# Designing a minibinder against a DUF2442 domain-containing protein

The target was a bacterial DUF2442 domain-containing protein.

Target sequence: MFYKVRDVKPCSNYELLVSFMNGETKLYAVAPLFRKWKPFEMLQSTKGLFEQVKVDAGGYGISWNDEIDLSCNELYHNGVPAR

Starting minibinder: MSPRRALEAVRRFADRHISDPEDRAEMVEMFLEVLPDERNAERVARAVAIPGMRPHRVLGLMHEFLEALRQ

Predicted structure:
């Protein structure tokens, strides 16, 4: 099942507040990815880029640019429920 | 590119990149809706051949094509 994204809000400390079309909301930490996936280093080194995140067409993922993106299922399975 | 070859390309991509069989089937079913539009079917078939292409990018592309057909 694709847990499609409705909305994404960039928060402090490289966290994302992700709202899903199923009504759930989760916090996703991007900072651990900086050492795992080389393109993600740009989010830390490029001022303003982290805040430019947008929901992809159909909600199947989110993107900062053509190089840096996350799937909806990554956000869903590795996010934590937001209170 | 022929419709058969385009479908095979999408099936191979789904098999390589998606572990959940229901999610693989959903991608293929979505492509079958695109397939009657030969131009867009070829664009999807080309996209899945791009090195490093990710499944959610392909799903987004197909979503845009299907939304355009509803217009």
């Amino acid at each position: 099942m694709f847990y499609k994204v409705r909305d994404v809000k960039p928060c402090s400390n490289y966290e994302l507040l992700v709202s899903f079309m199923n009504g759930e909301t989760k916090l996703y930490a991007v900072a651990p990815l900086f050492r795992k996936w080389k393109p993600f280093e740009m989010l830390q080194s490029t001022k303003g880029l982290f805040e430019q995140v947008k929901v992809d067409a159909g909600g199947y993922g989110i993107s900062w640019n053509d190089e840096i993106d996350l799937s909806c299922n990554e956000l869903y399975h590795n996010g934590v429920p937001a209170r | 590119m022929s419709p058969r070859r385009a479908l095979e390309a999408v099936r191979r991509f789904a098999d390589r990149h998606i572990s959940d069989p229901e999610d693989r089937a959903e991608m293929v079913e979505m492509f079958l809706e695109v397939l009657p539009d030969e131009r867009n079917a070829e664009r999807v078939a080309r996209a899945v051949a791009i090195p490093g292409m990710r499944p959610h990018r392909v799903l987004g592309l197909m979503h845009e094509f299907l939304e355009a057909l509803r217009q």

Every structure and binding effect described here was computed rather than measured.

## The binder's helices and the target's N-terminus

The first mutant carried R4E, R5E and D37S, and its predicted binding was stronger than that of the starting design. Positions 4 and 5 lay in binder helix 1 and position 37 in a loop, and none touched the target steadily before or after. Binder R54 gained packing against target D69, its salt-bridge partner, but the contacts did not show how the mutations brought this about. The mutant became the incumbent, the best design so far.

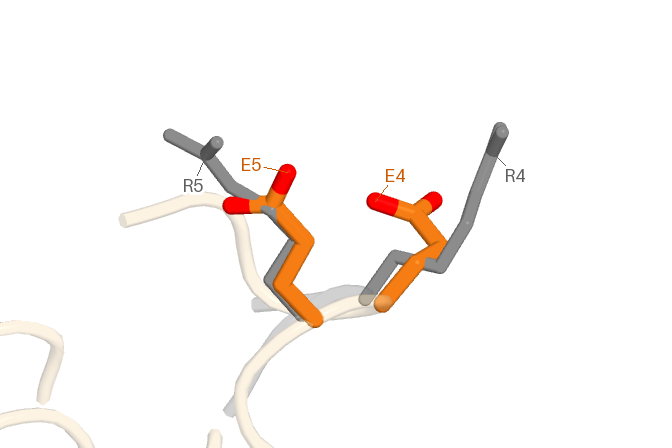
R4E and R5E, with old side chains gray and new ones orange; target residues, blue in the close-ups, are too distant to appear here. These views use one predicted model apiece and draw its polar contacts as dashes; the text follows the consensus of the predictions, so the two can differ.

With D23I, R57N and H63F added, predicted affinity fell sharply. Binder D23, in helix 2, had hydrogen-bonded to the target's M1 backbone and N73, which an isoleucine side chain cannot do. In helix 4, R57 had formed salt bridges with target D66 and D69, and H63 had rested on target A57 and G58. The model could not place the mutant with confidence, so any new contacts were unknown.

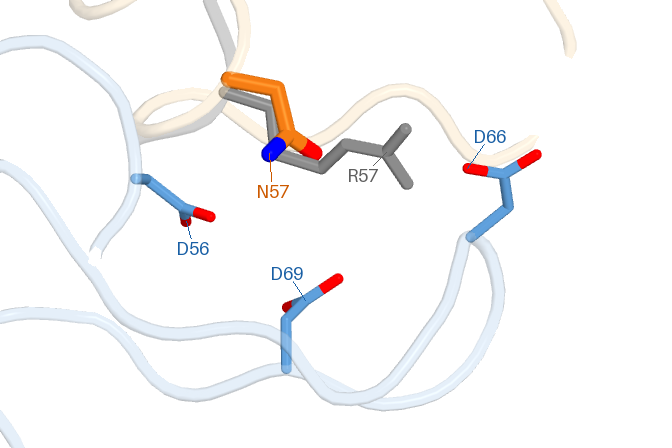
R57N beside target D56, D66 and D69.

D23M, H56E and E64H made the binder far less likely to bind, by the model, and left it without a reliable pose. Binder H56, in helix 4, had packed against target Y60, L70 and S71 and hydrogen-bonded to D69. A glutamate there might have repelled that aspartate. Methionine also removed the carboxylate at 23, while histidine replaced a glutamate that had touched target A57.

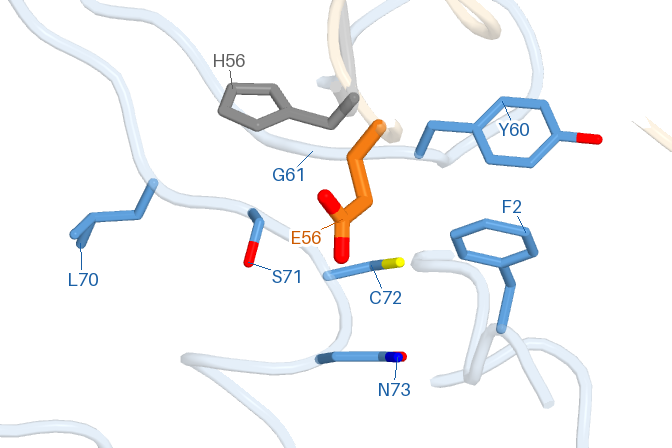
H56E among target residues including Y60, L70 and S71.

Computed binding went down steeply for D23W, R54N and L59P, and no convincing complex emerged. Tryptophan brought bulk where a small acid had met the target's N-terminus, and asparagine removed the charge that binder loop residue R54 had offered target D69. Binder L59 had packed against target F2 and Y60. Proline, lacking a backbone NH, could also have distorted helix 4.

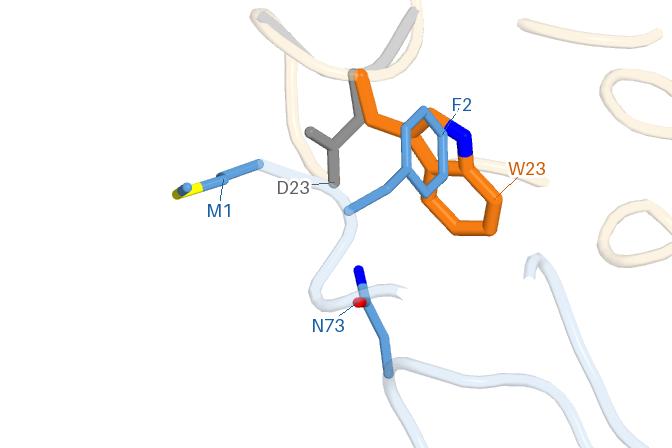
D23W near target M1, F2 and N73, with the mutant overlaid on the incumbent's pose.

## Around target A57, D66 and D69

The combination R54N, H63F and E64Y gave much weaker predicted binding, with the binder's position left uncertain. Asparagine again could not form the salt bridge to target D69. The other mutations put large aromatic rings opposite target A57 and G58, small residues that may offer no pocket for them. Either change in chemistry could have been responsible.

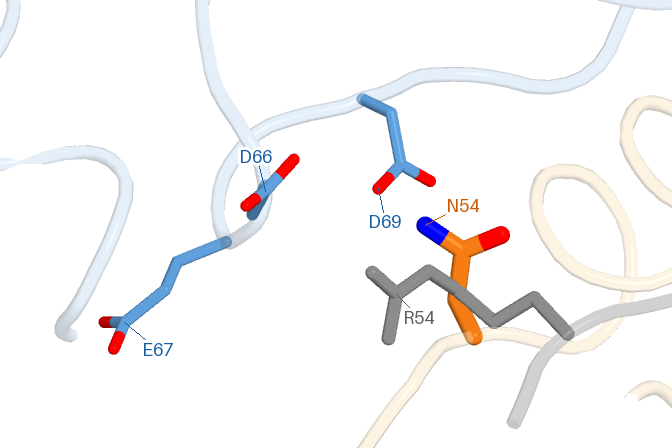
R54N near target D66, E67 and D69, overlaid on the incumbent's pose.

Predicted affinity decreased greatly with D23V, M30L and R57N, and the docking became unreliable. Binder M30, in helix 2, had lain against target Y60, and leucine kept its nonpolar character with less reach. The other mutations looked more disruptive: valine could not reproduce the hydrogen bonds of D23, and short, neutral asparagine could not pair charges with target D66 and D69.

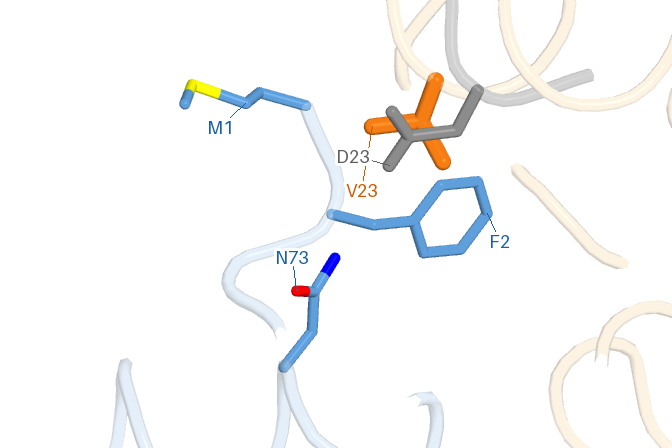
D23V beside target M1, F2 and N73.

A mutant bearing E26M, R57H and E64I was also far less likely to bind, by the model, which found no trustworthy arrangement for it. Binder E26, in helix 2, had packed on target F2, and E64 on target A57. Nonpolar replacements could in principle have done the same. Histidine at 57, however, was shorter than arginine and probably uncharged, a plausible handicap opposite the target's aspartates.

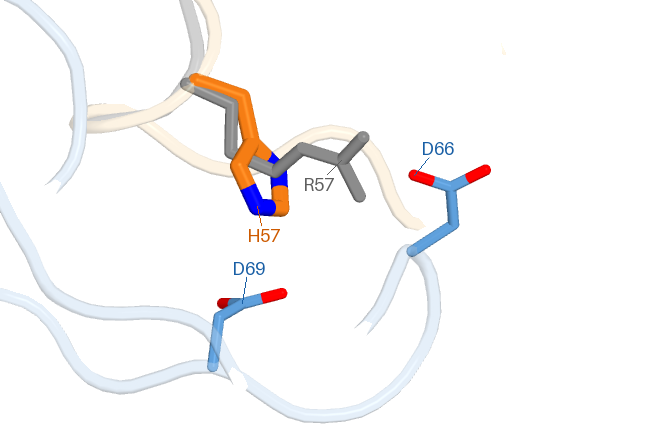
R57H facing target D66 and D69, overlaid on the incumbent's pose.

For N40D, I50M and E64R, predicted affinity rose. Binder positions 40, in helix 3, and 50, in a loop, had no lasting target contact in either form. R64 packed on target A57 as glutamate had, so that contact survived a charge reversal. Elsewhere, binder E26 gained a hydrogen bond to target Y60, while D23 lost its bond to target N73 and R57 its packing on target D66.

Positive charge might have suited a target surface bearing several aspartates, but no salt bridge from R64 appeared, and the gain could not be assigned to one mutation. All three were carried forward in the new incumbent.

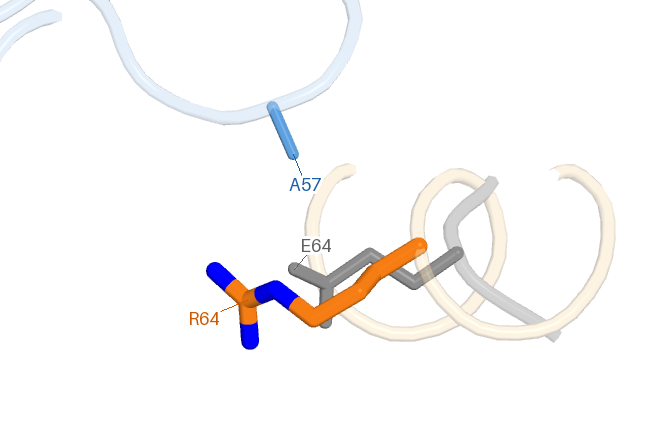
E64R next to target A57.

## The patch at target F2 and Y60

E26Q, R54P and L59K lowered computed binding drastically, leaving no dependable pose. In the incumbent, binder E26 had a salt bridge to target K4 alongside its contacts with F2 and Y60. Glutamine kept the shape but lost the charge. Proline removed the cation facing target D69, and lysine put a charge where leucine had met the target's aromatic rings.

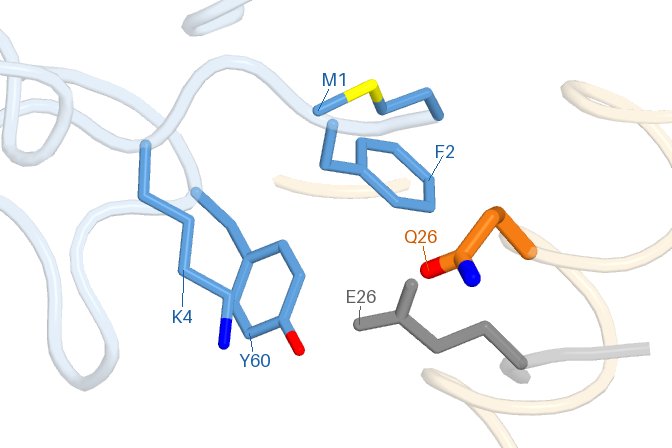
E26Q with target M1, F2, K4 and Y60.

Predicted binding was far weaker with D23E, R54F and L59Q, and the model was unsure where the binder sat. Glutamate preserved the charge at 23, though its extra methylene may have misaligned the hydrogen bond to the target's M1 backbone. Phenylalanine could not form a salt bridge with target D69, and glutamine presented a polar amide to target F2 and Y60.

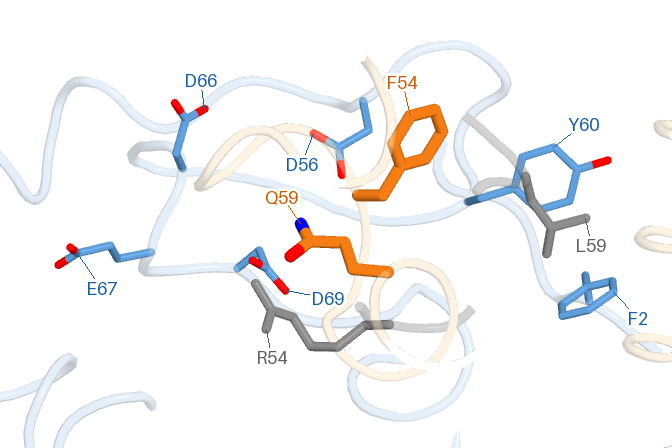
R54F and L59Q near target F2, Y60, D66 and D69, overlaid on the incumbent's pose.

After D23P, E26D and L59T, predicted affinity fell a long way and the interface could not be modelled confidently. Proline offered no side-chain hydrogen bond to target M1. Aspartate shortened the reach toward target K4 and Y60, and threonine supplied less nonpolar surface than leucine. All three original residues had packed on target F2, so the mutations may have stripped that ring of much of its cover.

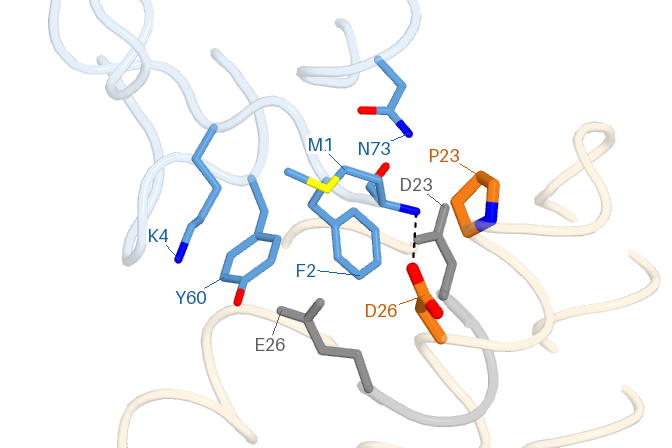
E26D and D23P around target M1, F2, K4, Y60 and N73.

The mutations D23I, L59I and H63Y produced a large decrease in predicted affinity, with no settled binding mode. Isoleucine was as nonpolar as leucine, but its branch close to the backbone could have altered the fit against target F2 and Y60. That mild change came with loss of the polar contact to target M1 and a larger ring against target A57 and G58, so its own cost was unknown.

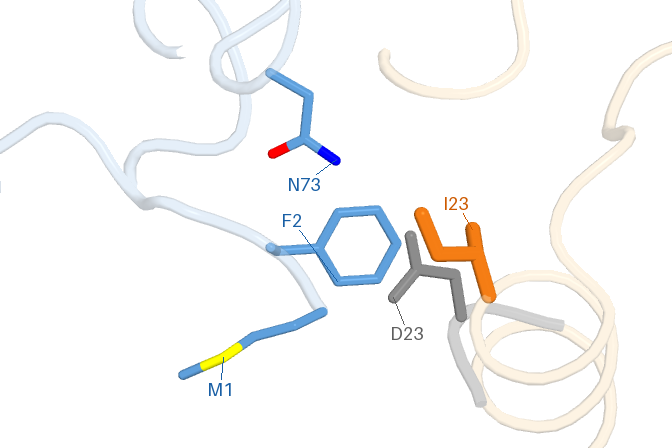
D23I beside target M1, F2 and N73.

Computed binding dropped heavily for D20R, D23W and E26M, whose placement remained doubtful. Binder D20, in the loop before helix 2, had joined D23 in hydrogen-bonding to the target's M1 backbone, while E26 had paired with target K4. The mutant removed this whole acidic cluster and added a positive charge, probably a poor match for the start of the target chain.

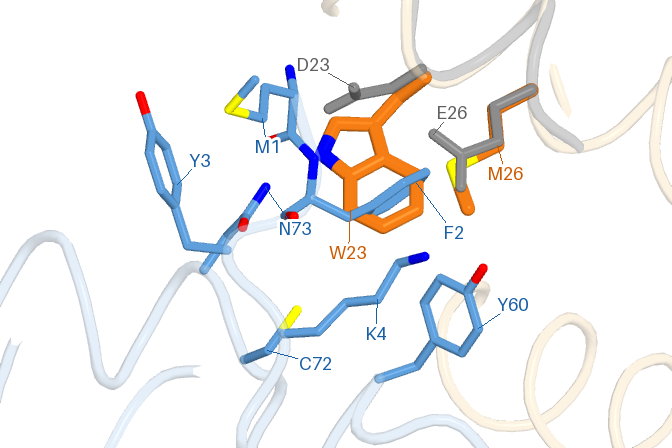
D23W and E26M near target residues including M1, F2, K4 and Y60, overlaid on the incumbent's pose.

## Helices 2 and 4 and their neighbors

With E26D, R54W and R57S, the binder was much less likely to bind, by the model, and had no credible pose. Binder R54 had paired with target D69, and R57 with both D66 and D69. Neither tryptophan nor serine could replace those salt bridges, which suggested that this loop of the target needed positive partners. The shortened acid at 26 may have added to the loss.

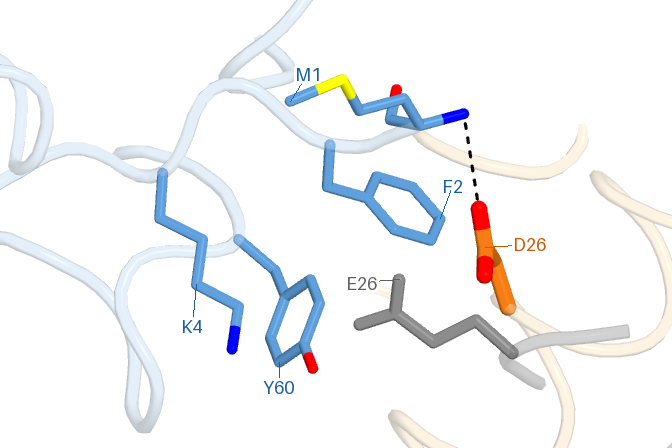
E26D with target M1, F2, K4 and Y60.

H56K, L59F and H63W, all in helix 4, weakened predicted binding severely and left the complex ill defined. Lysine might have paired with target D69, but lacked the flat ring with which H56 had packed on target Y60, L70 and S71. The larger side chains at 59 and 63 may have crowded target F2, Y60, A57 and G58.

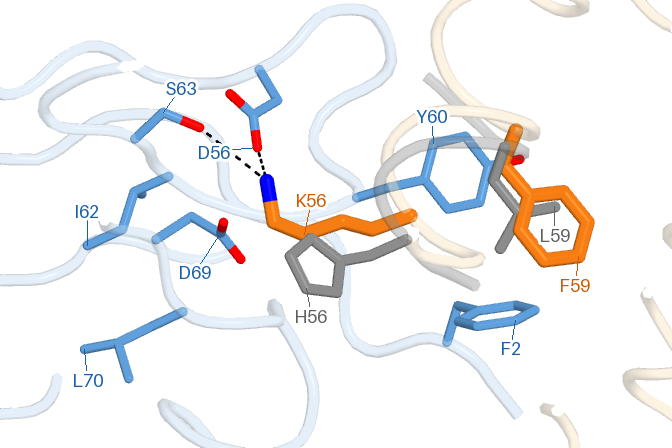
H56K and L59F among target residues including F2, Y60, D69 and L70.

Predicted affinity fell steeply with D20T, D23W and H56S, again without a believable pose. Both binder aspartates that had bonded to the target's M1 backbone were gone. Serine kept some hydrogen-bonding ability at 56, but was probably too small to span target Y60, L70 and S71 while reaching D69.

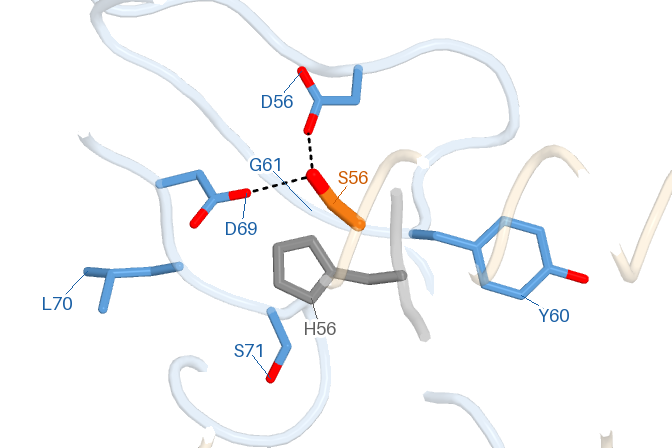
H56S near target residues including Y60, D69, L70 and S71.

For E26D, R57M and L59V, computed binding went far down and the binder's orientation was unresolved. Methionine kept much of arginine's length but lacked the charged group that had engaged target D66 and D69. Aspartate and valine each preserved the original chemistry in a shorter side chain, possibly loosening the fit around target F2 and Y60.

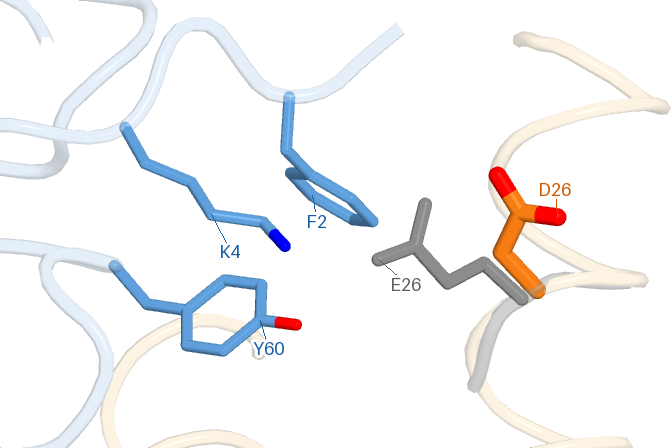
E26D near target F2, K4 and Y60, overlaid on the incumbent's pose.

M27F, A45I and F65Y increased predicted affinity. These binder positions, in helices 2, 3 and 4 respectively, made no persistent target contact before or after. Binder D23 regained its hydrogen bond to target N73, while E26 lost its bond to target Y60. The larger side chains may have adjusted packing within the binder, but the contacts alone did not explain the gain. This mutant replaced the incumbent.

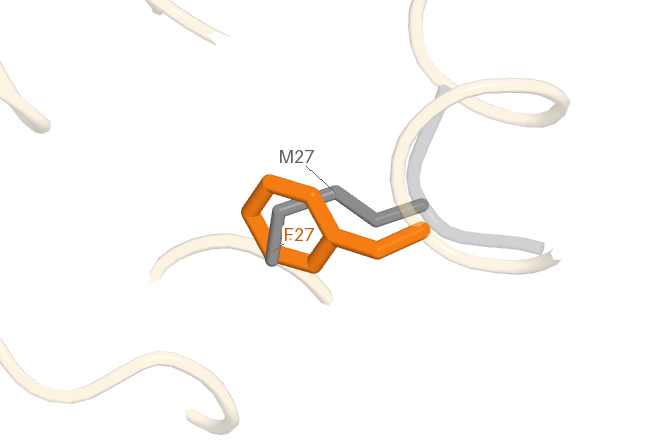
M27F, with no target residue near enough to be drawn.

## The interface as a whole

That last mutant was the best design overall, with a confidently modelled interface and far stronger predicted binding than the start. It carried R4E, R5E, M27F, D37S, N40D, A45I, I50M, E64R and F65Y.

Final sequence: MSPEEALEAVRRFADRHISDPEDRAEFVEMFLEVLPSERDAERVIRAVAMPGMRPHRVLGLMHRYLEALRQ

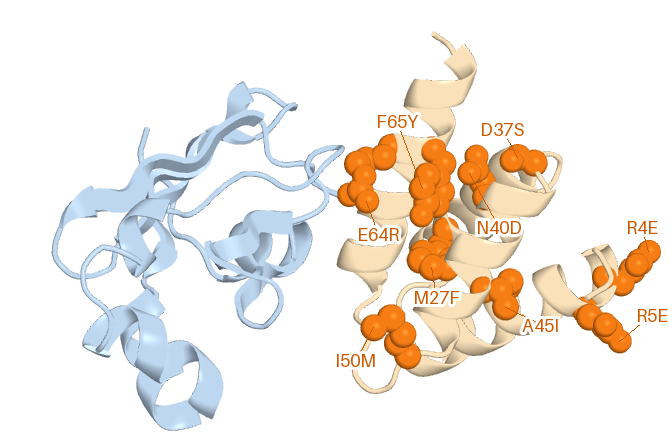
The final complex, with the target pale blue, the binder pale orange and side chains that differ from the start as orange spheres.

Because mutations always came in threes, the preference at any single position remained an inference. The predictions favored a small acid at binder position 23, hydrogen-bonding to the target's M1 backbone and N73. Around target F2 and Y60, they favored packing from binder E26, M30 and L59. Opposite target D66 and D69, they favored long, positive side chains, supplied by binder R54 and R57, with H56 combining a hydrogen bond to D69 with ring packing on Y60, L70 and S71. Against target A57 and G58, binder H63 was retained, and position 64 accommodated glutamate or arginine.

The predictions disfavored combinations that removed those charges, enlarged the ring at 63, or changed the size, shape or polarity of L59. They favored keeping this contact surface intact and varying the positions around it, where nearly all the retained mutations lay.